The target was the cytotoxic translational repressor of a toxin-antitoxin stability system from the Terrabacteria group.

Target sequence: MPTFETHPRFERDVAKLTQEQYTQWKRALKVFIEAVNTRQFPPHLRVKRVRSVQGVWEMSWAEDGRATFEYGDERRQGETHVYWRRVGTHDIFRNP

Starting nanobody, numbered sequentially along the chain: EVQLVESGGGLVKPGGSLRLSCAASGFIVRSKATAWFRQAPGKEREFVSAIDILGDTEYADSVKGRFTISRDNAKNSLYLQMNSLRAEDTAVYYCAAQRYSSFVLTTEEDYDYWGQGTLVTVSS

Here is the predicted structure of the unmutated complex.
Amino acid sequence: MPTFETHPRFERDVAKLTQEQYTQWKRALKVFIEAVNTRQFPPHLRVKRVRSVQGVWEMSWAEDGRATFEYGDERRQGETHVYWRRVGTHDIFRNP
Amino acid sequence: EVQLVESGGGLVKPGGSLRLSCAASGFIVRSKATAWFRQAPGKEREFVSAIDILGDTEYADSVKGRFTISRDNAKNSLYLQMNSLRAEDTAVYYCAAQRYSSFVLTTEEDYDYWGQGTLVTVSS
Repeated sequence: MPTFETHPRFERDVAKLTQEQYTQWKRALKVFIEAVNTRQFPPHLRVKRVRSVQGVWEMSWAEDGRATFEYGDERRQGETHVYWRRVGTHDIFRNP
Repeated sequence: EVQLVESGGGLVKPGGSLRLSCAASGFIVRSKATAWFRQAPGKEREFVSAIDILGDTEYADSVKGRFTISRDNAKNSLYLQMNSLRAEDTAVYYCAAQRYSSFVLTTEEDYDYWGQGTLVTVSS
């Protein structure tokens, strides 16, 4: 199981999600959690690099739902550490 | 700065109910793993209930079916609804949160932020 850390911007982004968006994000996040240690992500999550920013990755949680993250140093031995940067619509790519 | 402030403790008779509240600041409560622990006089602090970042809950066996953990996004608060209270539920109840949210919820050492506690006394 991974460990998660969040950027202050991510905290503000989460606060802006509607209840429906939050539910959609949680469903995608559950699939992400199951796959992240092997990085064998299902294609519908569309996990890929954000080419313009070194070390930043993106995923999809709804038709217009996006999130960005980085891999960080492990906090628990053997567990992938994920640093969440943004969550929202594709508009987050103005500052991923 | 992360802060957790418990309230709602008091004196209640066996079979009664009480609702504890934990107001969070410095983070969005639904973005972190959060929990209730309790410590009775002369005993070690023990796990009561937790809710992870996915919203999935866990309960100590001794409280299952009687206690319900929940949270309110608008008030940025964590709650513990305690029903069918018993004398052995007498304790100081603590709200806690993990700095680096994990899915191991029951281990006291994995919680970095703690409230001051609120006393619950179940007595005739």

All structures and binding effects described here were predicted rather than measured, and experiments might show something different.

## Design 1: S31N

With S31N introduced into the binder, predicted binding weakened. In CDR1, S31 had hydrogen-bonded to target E11, whereas asparagine only grazed E11 and V14. The longer side chain probably could not place its donor where the serine hydroxyl had been. The starting nanobody remained the current lead.

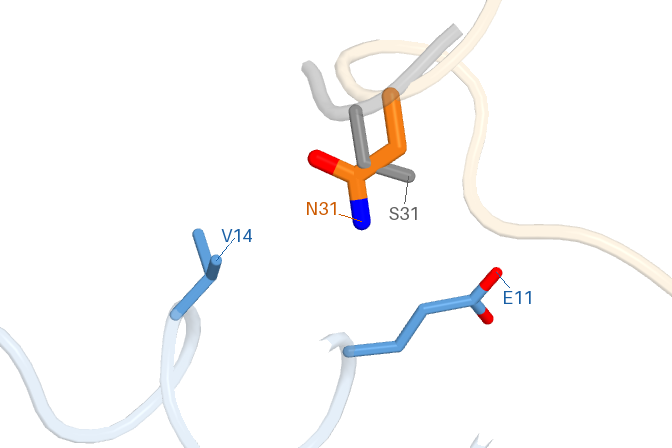
S31N beside target E11 and V14, with the old side chain gray, the new one orange and target residues blue. Throughout, dashed lines are the polar contacts of just the one model drawn; the description keeps to bonds found in a majority of the models.

## Design 2: L54N/S101Y/D110Y

The L54N/S101Y/D110Y variant was expected to bind far less tightly than the current lead. In CDR2, L54 had rested against target L29, K30 and I33. In CDR3, S101 had paired backbones with target F4, and D110 had formed a salt bridge with target R76. The variant could not be placed reliably, and no single replacement could be blamed.

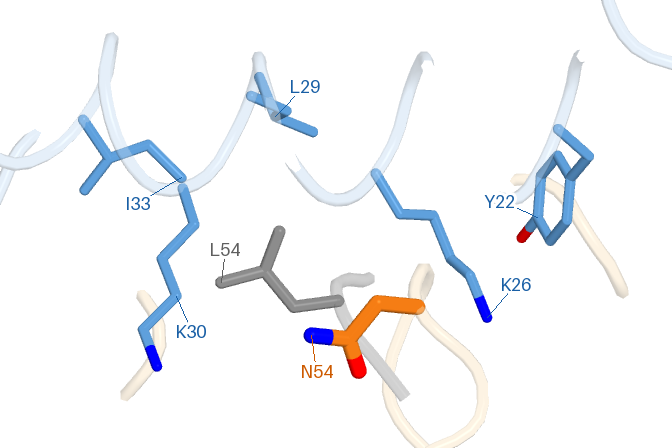
L54N with target Y22, K26, L29, K30 and I33.

## Design 3: F27R

The predicted consequence of F27R was greatly weakened binding. F27 in CDR1 had only brushed target E11, so direct contacts did not explain why the variant had no dependable binding position. The phenylalanine may have supported the shape of its own loop.

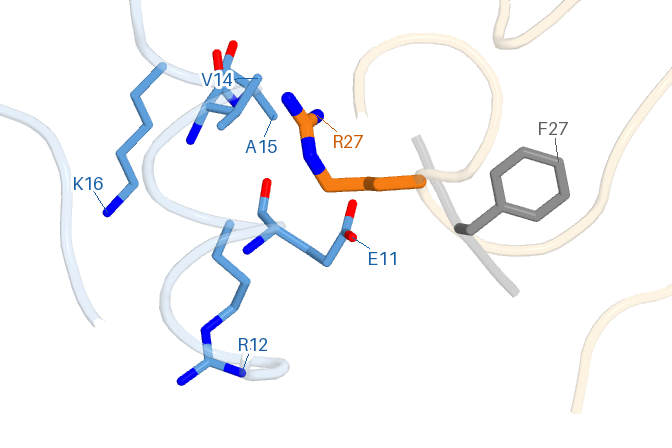
F27R overlaid on the earlier pose, near target E11, R12, V14, A15 and K16.

## Design 4: F103L

When F103L was introduced, modelled binding weakened. The CDR3 phenylalanine had spanned target M1, P2 and I33, while leucine reached only I33. Hydrophobic character alone seemed insufficient, with the broader ring needed to bridge the target's N-terminus and helix.

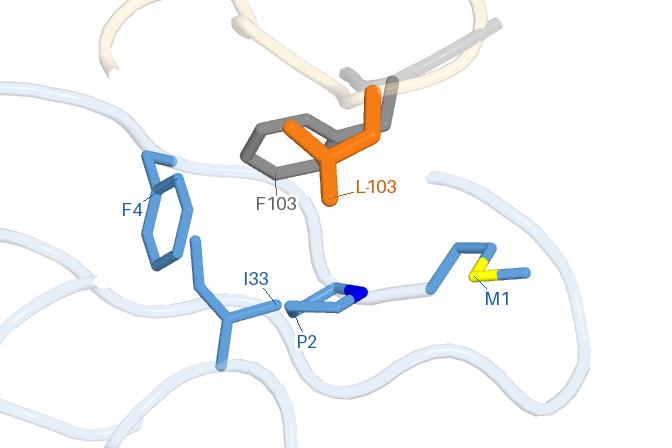
F103L with target M1, P2, F4 and I33.

## Design 5: R30Y

The R30Y variant was predicted to bind less tightly than the current lead. R30 in CDR1 had lain against target V14 and Y22, hydrogen-bonding to the V14 backbone and, through its own backbone, to Y22. Tyrosine kept only the packing against Y22. A new contact between binder S31 and target E11 did not compensate.

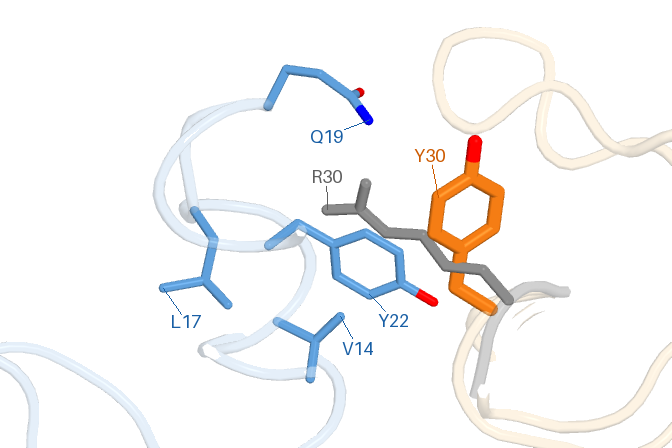
R30Y with target V14, L17, Q19 and Y22.

## Design 6: L54F

The computed consequence of L54F was much weaker binding. The binder shifted, and the ring left target K30 and I33 to sit among F10, Y22, W25, K26 and L29. Binder D52 and D56 gained salt bridges to target K26, but I28 and R30 in CDR1 lost hydrogen bonds to target E11 and V14, respectively. Accommodating the larger side chain apparently cost more elsewhere than it gained locally.

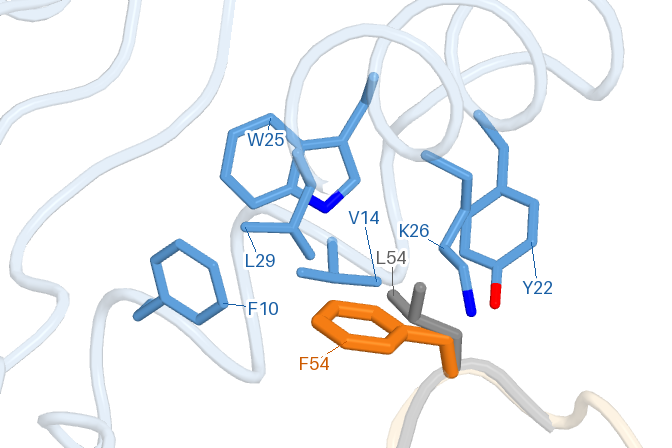
L54F with the old binder overlaid on the new pose, near target F10, Y22, W25, K26 and L29.

## Design 7: R30L

With R30L in the binder, predicted binding stayed about the same, and the replacement was not kept. Leucine retained only packing against target Y22, just as tyrosine had. Arginine's hydrogen bonds therefore looked dispensable, and tyrosine's poorer result may have reflected its bulky, rigid shape.

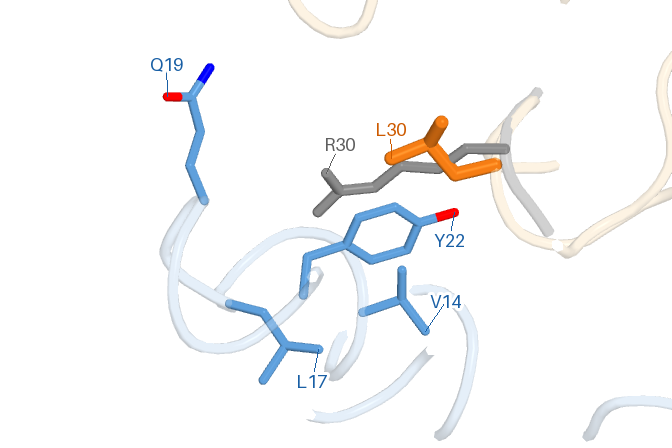
R30L with target V14, L17, Q19 and Y22.

## Design 8: Y100F

The Y100F variant was expected to bind about as well as the current lead. Either ring at this CDR3 position lay against target E5, R75 and H81, suggesting that the hydroxyl contributed little. The current lead kept its tyrosine.

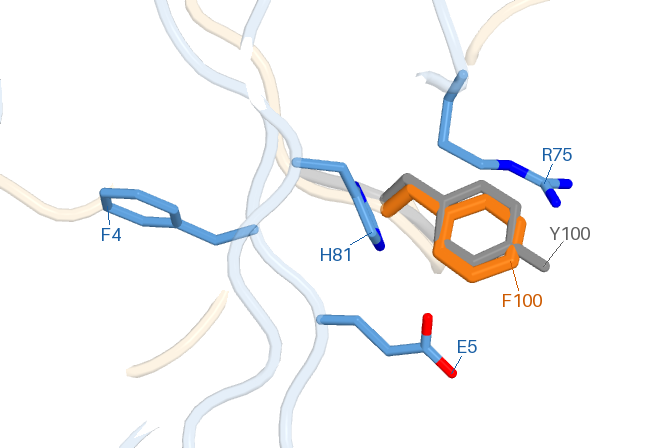
Y100F with target F4, E5, R75 and H81.

## Design 9: F27N

The modelled consequence of F27N was severely weakened binding. No trustworthy complex emerged, although F27 had scarcely met target E11. A small neutral polar residue had now fared as a long charged one had, strengthening the inference that the hydrophobic ring helped organize CDR1.

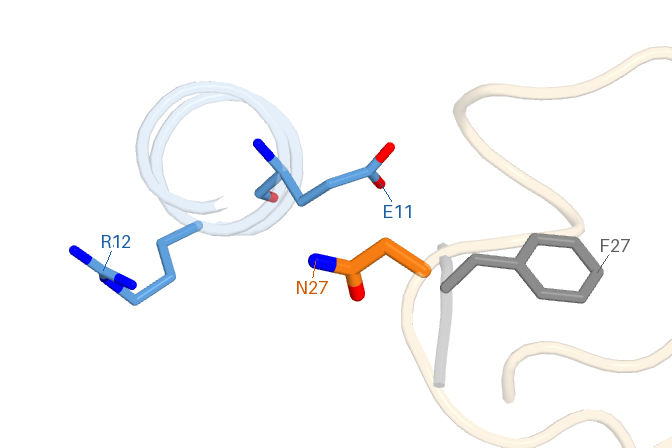
F27N overlaid on the earlier pose, near target E11 and R12.

## Design 10: I28T

When I28T was introduced, predicted binding improved. This CDR1 position kept its backbone hydrogen bond to target E11 and its contact with A15, while trading packing against E11 for a hydrogen bond to that residue's backbone. Threonine is branched like isoleucine, so it plausibly preserved the fit while adding a useful hydroxyl. The I28T design became the current lead.

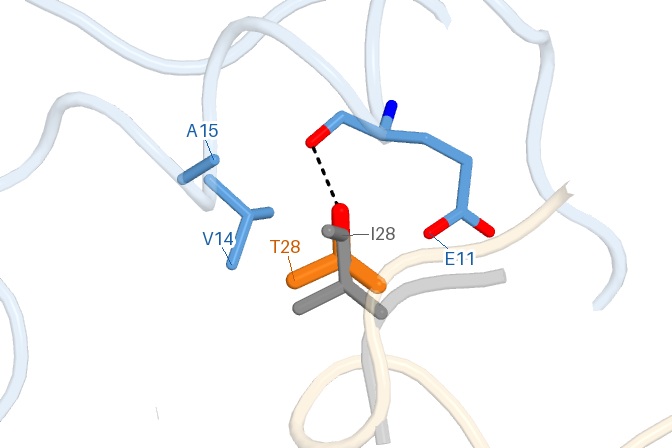
I28T with target E11, V14 and A15.

## Design 11: R30Y/L54F/F103I

The R30Y/L54F/F103I variant was predicted to bind far less tightly than the current lead. The original residues had covered target V14, L17, Y22, L29, K30, I33 and M1 between them, and the variant found no convincing orientation. R30Y and L54F had each been unfavorable alone, but the share due to F103I could not be separated.

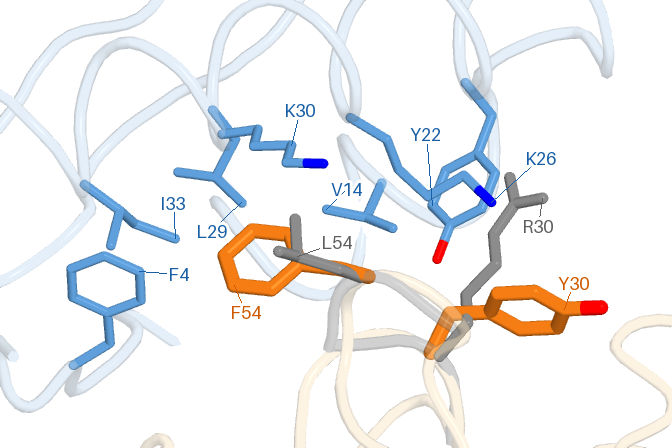
L54F and R30Y overlaid on the earlier pose, near target V14, Y22, L29, K30 and I33.

## Design 12: G55D

The predicted consequence of G55D was strengthened binding. Glycine at this CDR2 position had made no lasting target contact, whereas aspartate lay against target K26 and formed a salt bridge with it. Binder T28 also gained packing against target E11 and V14, and binder N73 hydrogen-bonded to the target A15 backbone. Pairing with the lysine while leaving L54 in place was the likely benefit. The current lead now carried I28T/G55D.

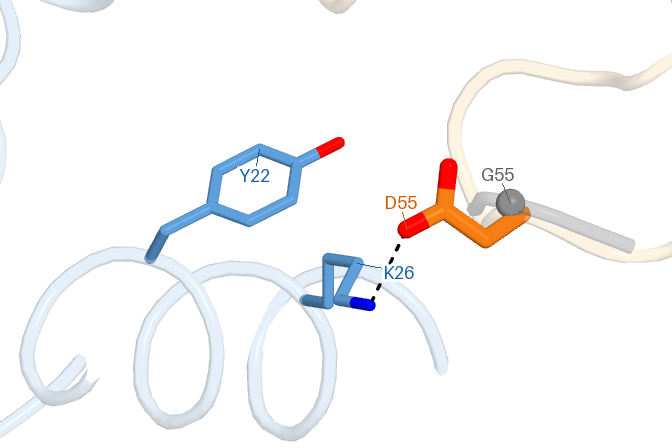
G55D with target Y22 and K26.

## Design 13: S31T/Y100S/S102N

With S31T/Y100S/S102N added, modelled binding improved. T31 kept serine's hydrogen bond to target E11 and added packing against F10, E11 and V14, plausibly through its extra methyl group. In CDR3, S100 touched target E5 but no longer R75 or H81, and N102 exchanged a hydrogen bond to target R76 for glancing contacts with P2, T3 and R76.

Elsewhere, binder R99 gained a salt bridge to target E5, while binder R30 and N73 lost hydrogen bonds to the backbones of target L17 and A15. None of the replacements was tested alone, so the credit belonged to the set. All three joined I28T/G55D in the current lead.

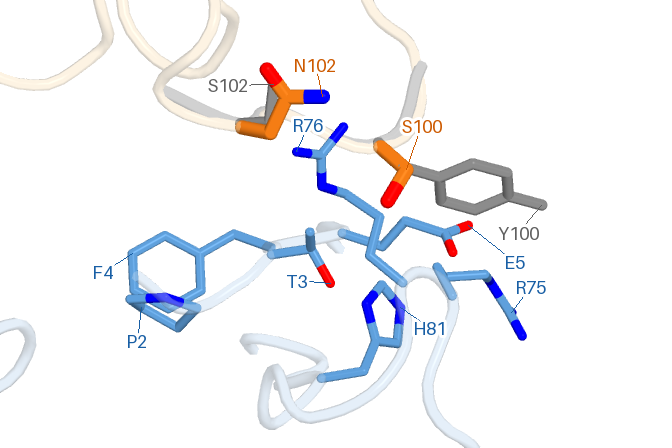
Y100S and S102N with target P2, T3, E5, R75, R76 and H81.

## Design 14: K32R/L54I/N102W

The K32R/L54I/N102W variant was expected to bind much less tightly than the current lead. R32 in CDR1 preserved lysine's hydrogen bond to target T6 and salt bridge with E11. I54 kept target L29 but exchanged K30 and I33 for K26. W102 reached target F4, the P2 backbone, and M1 and I33, the partners of binder F103, while binder R30 lost its hold on target V14. Altered branching at 54 or crowding by tryptophan could have been responsible, but neither was isolated.

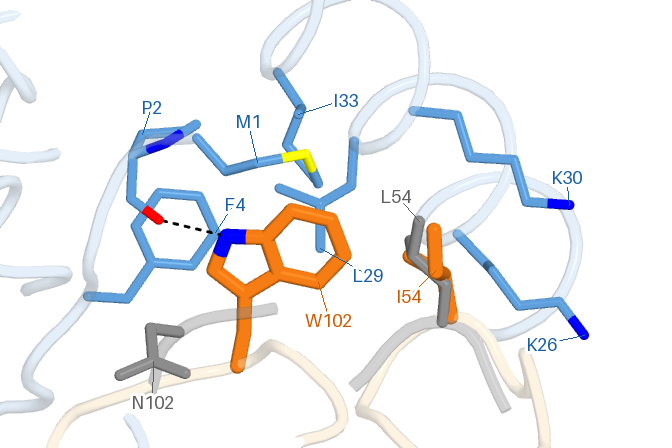
L54I and N102W with target M1, P2, F4, K26, L29, K30 and I33.

## Design 15: L54W

The computed consequence of L54W was sharply weakened binding. Leucine had fitted against target L29, K30 and I33, whereas the tryptophan variant could not be positioned with confidence. As with phenylalanine, the ring was probably too large for that spot on the helix.

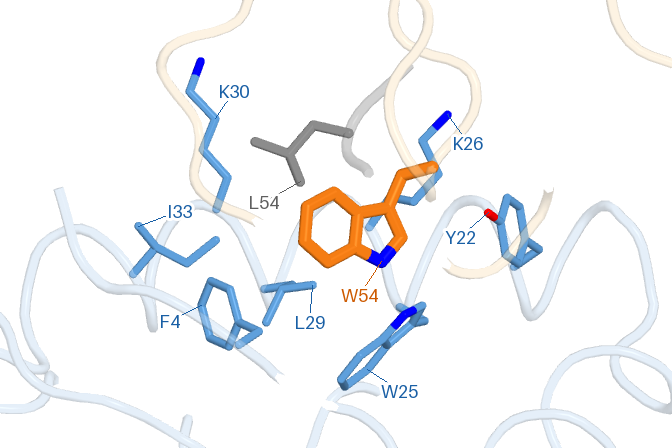
L54W with target Y22, W25, K26, L29, K30 and I33.

## Design 16: F103I

When F103I was introduced alone, predicted binding weakened. Phenylalanine had covered target M1 and I33, but isoleucine left both and leaned on R76. Together with F103L, this suggested that smaller aliphatic side chains could not span the ring's site.

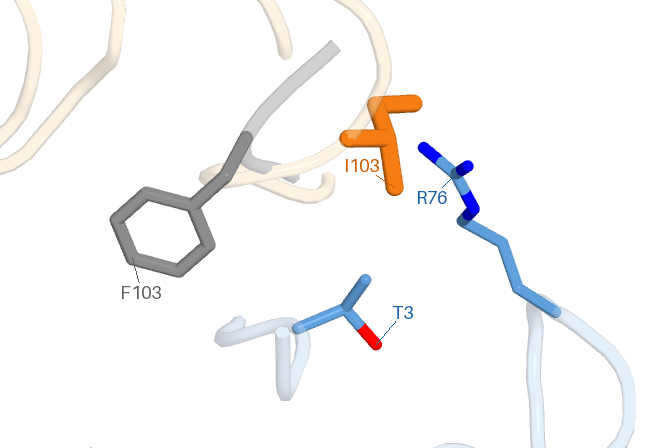
F103I with the old binder overlaid on the new pose, near target T3 and R76.

## Design 17: R30M/L54W/F103M

The R30M/L54W/F103M variant was predicted to bind less tightly than the current lead. M30 stayed with target Y22 but lost V14, W54 exchanged target L29 for K26, and M103 moved from target M1 and I33 to T3 and R76. Among other rearrangements, binder I53 gained a backbone hydrogen bond to target K26, and binder D55 lost a hydrogen bond to target Y22. The setback was smaller than with L54W alone, for reasons the contacts left unclear.

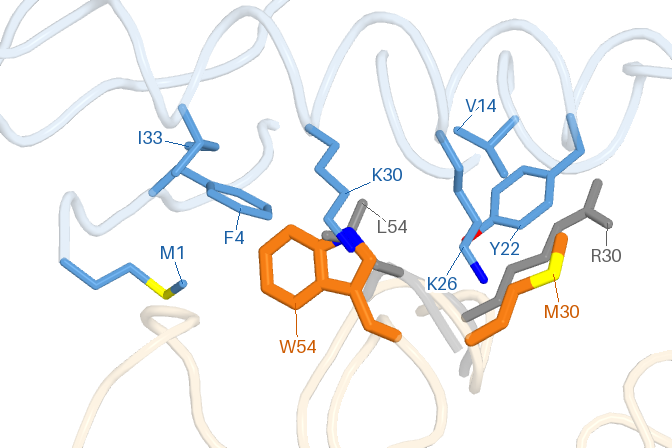
L54W and R30M with target V14, Y22, K26, K30 and I33.

## What the predictions favored

The best design was design 13, carrying I28T/S31T/G55D/Y100S/S102N. Its interface was modelled with confidence, and its predicted binding was far better than that of the starting nanobody.

Final sequence: EVQLVESGGGLVKPGGSLRLSCAASGFTVRTKATAWFRQAPGKEREFVSAIDILDDTEYADSVKGRFTISRDNAKNSLYLQMNSLRAEDTAVYYCAAQRSSNFVLTTEEDYDYWGQGTLVTVSS

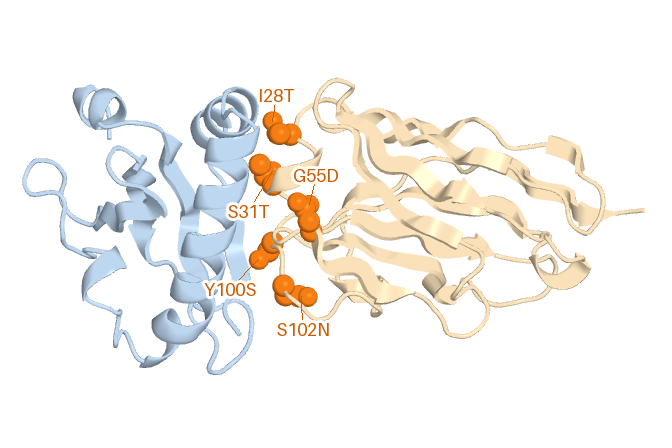
The final complex, with the target pale blue, the binder pale orange and side chains that differ from the start as orange spheres.

In CDR1, the predictions favored small hydroxyl-bearing residues around target E11: threonine at 28 and, with less direct evidence, at 31, alongside the positive charge of K32. In CDR2, they favored I53 against target F4 and L29, leucine at 54 against target L29, K30 and I33, and aspartate at 55 facing target K26. In CDR3, phenylalanine at 103 best covered target M1 and I33. The backbone bond from S101 to target F4 and the salt bridges from R99 and D110 to target E5 and R76 completed the interface, though none was tested separately.

Binder position 30 tolerated leucine, and position 100 did not need a ring in the final combination. The replacements to avoid were polar residues at 27 despite its minimal target contact, tyrosine at 30, asparagine at 31, aromatic rings at 54 and smaller aliphatic side chains at 103.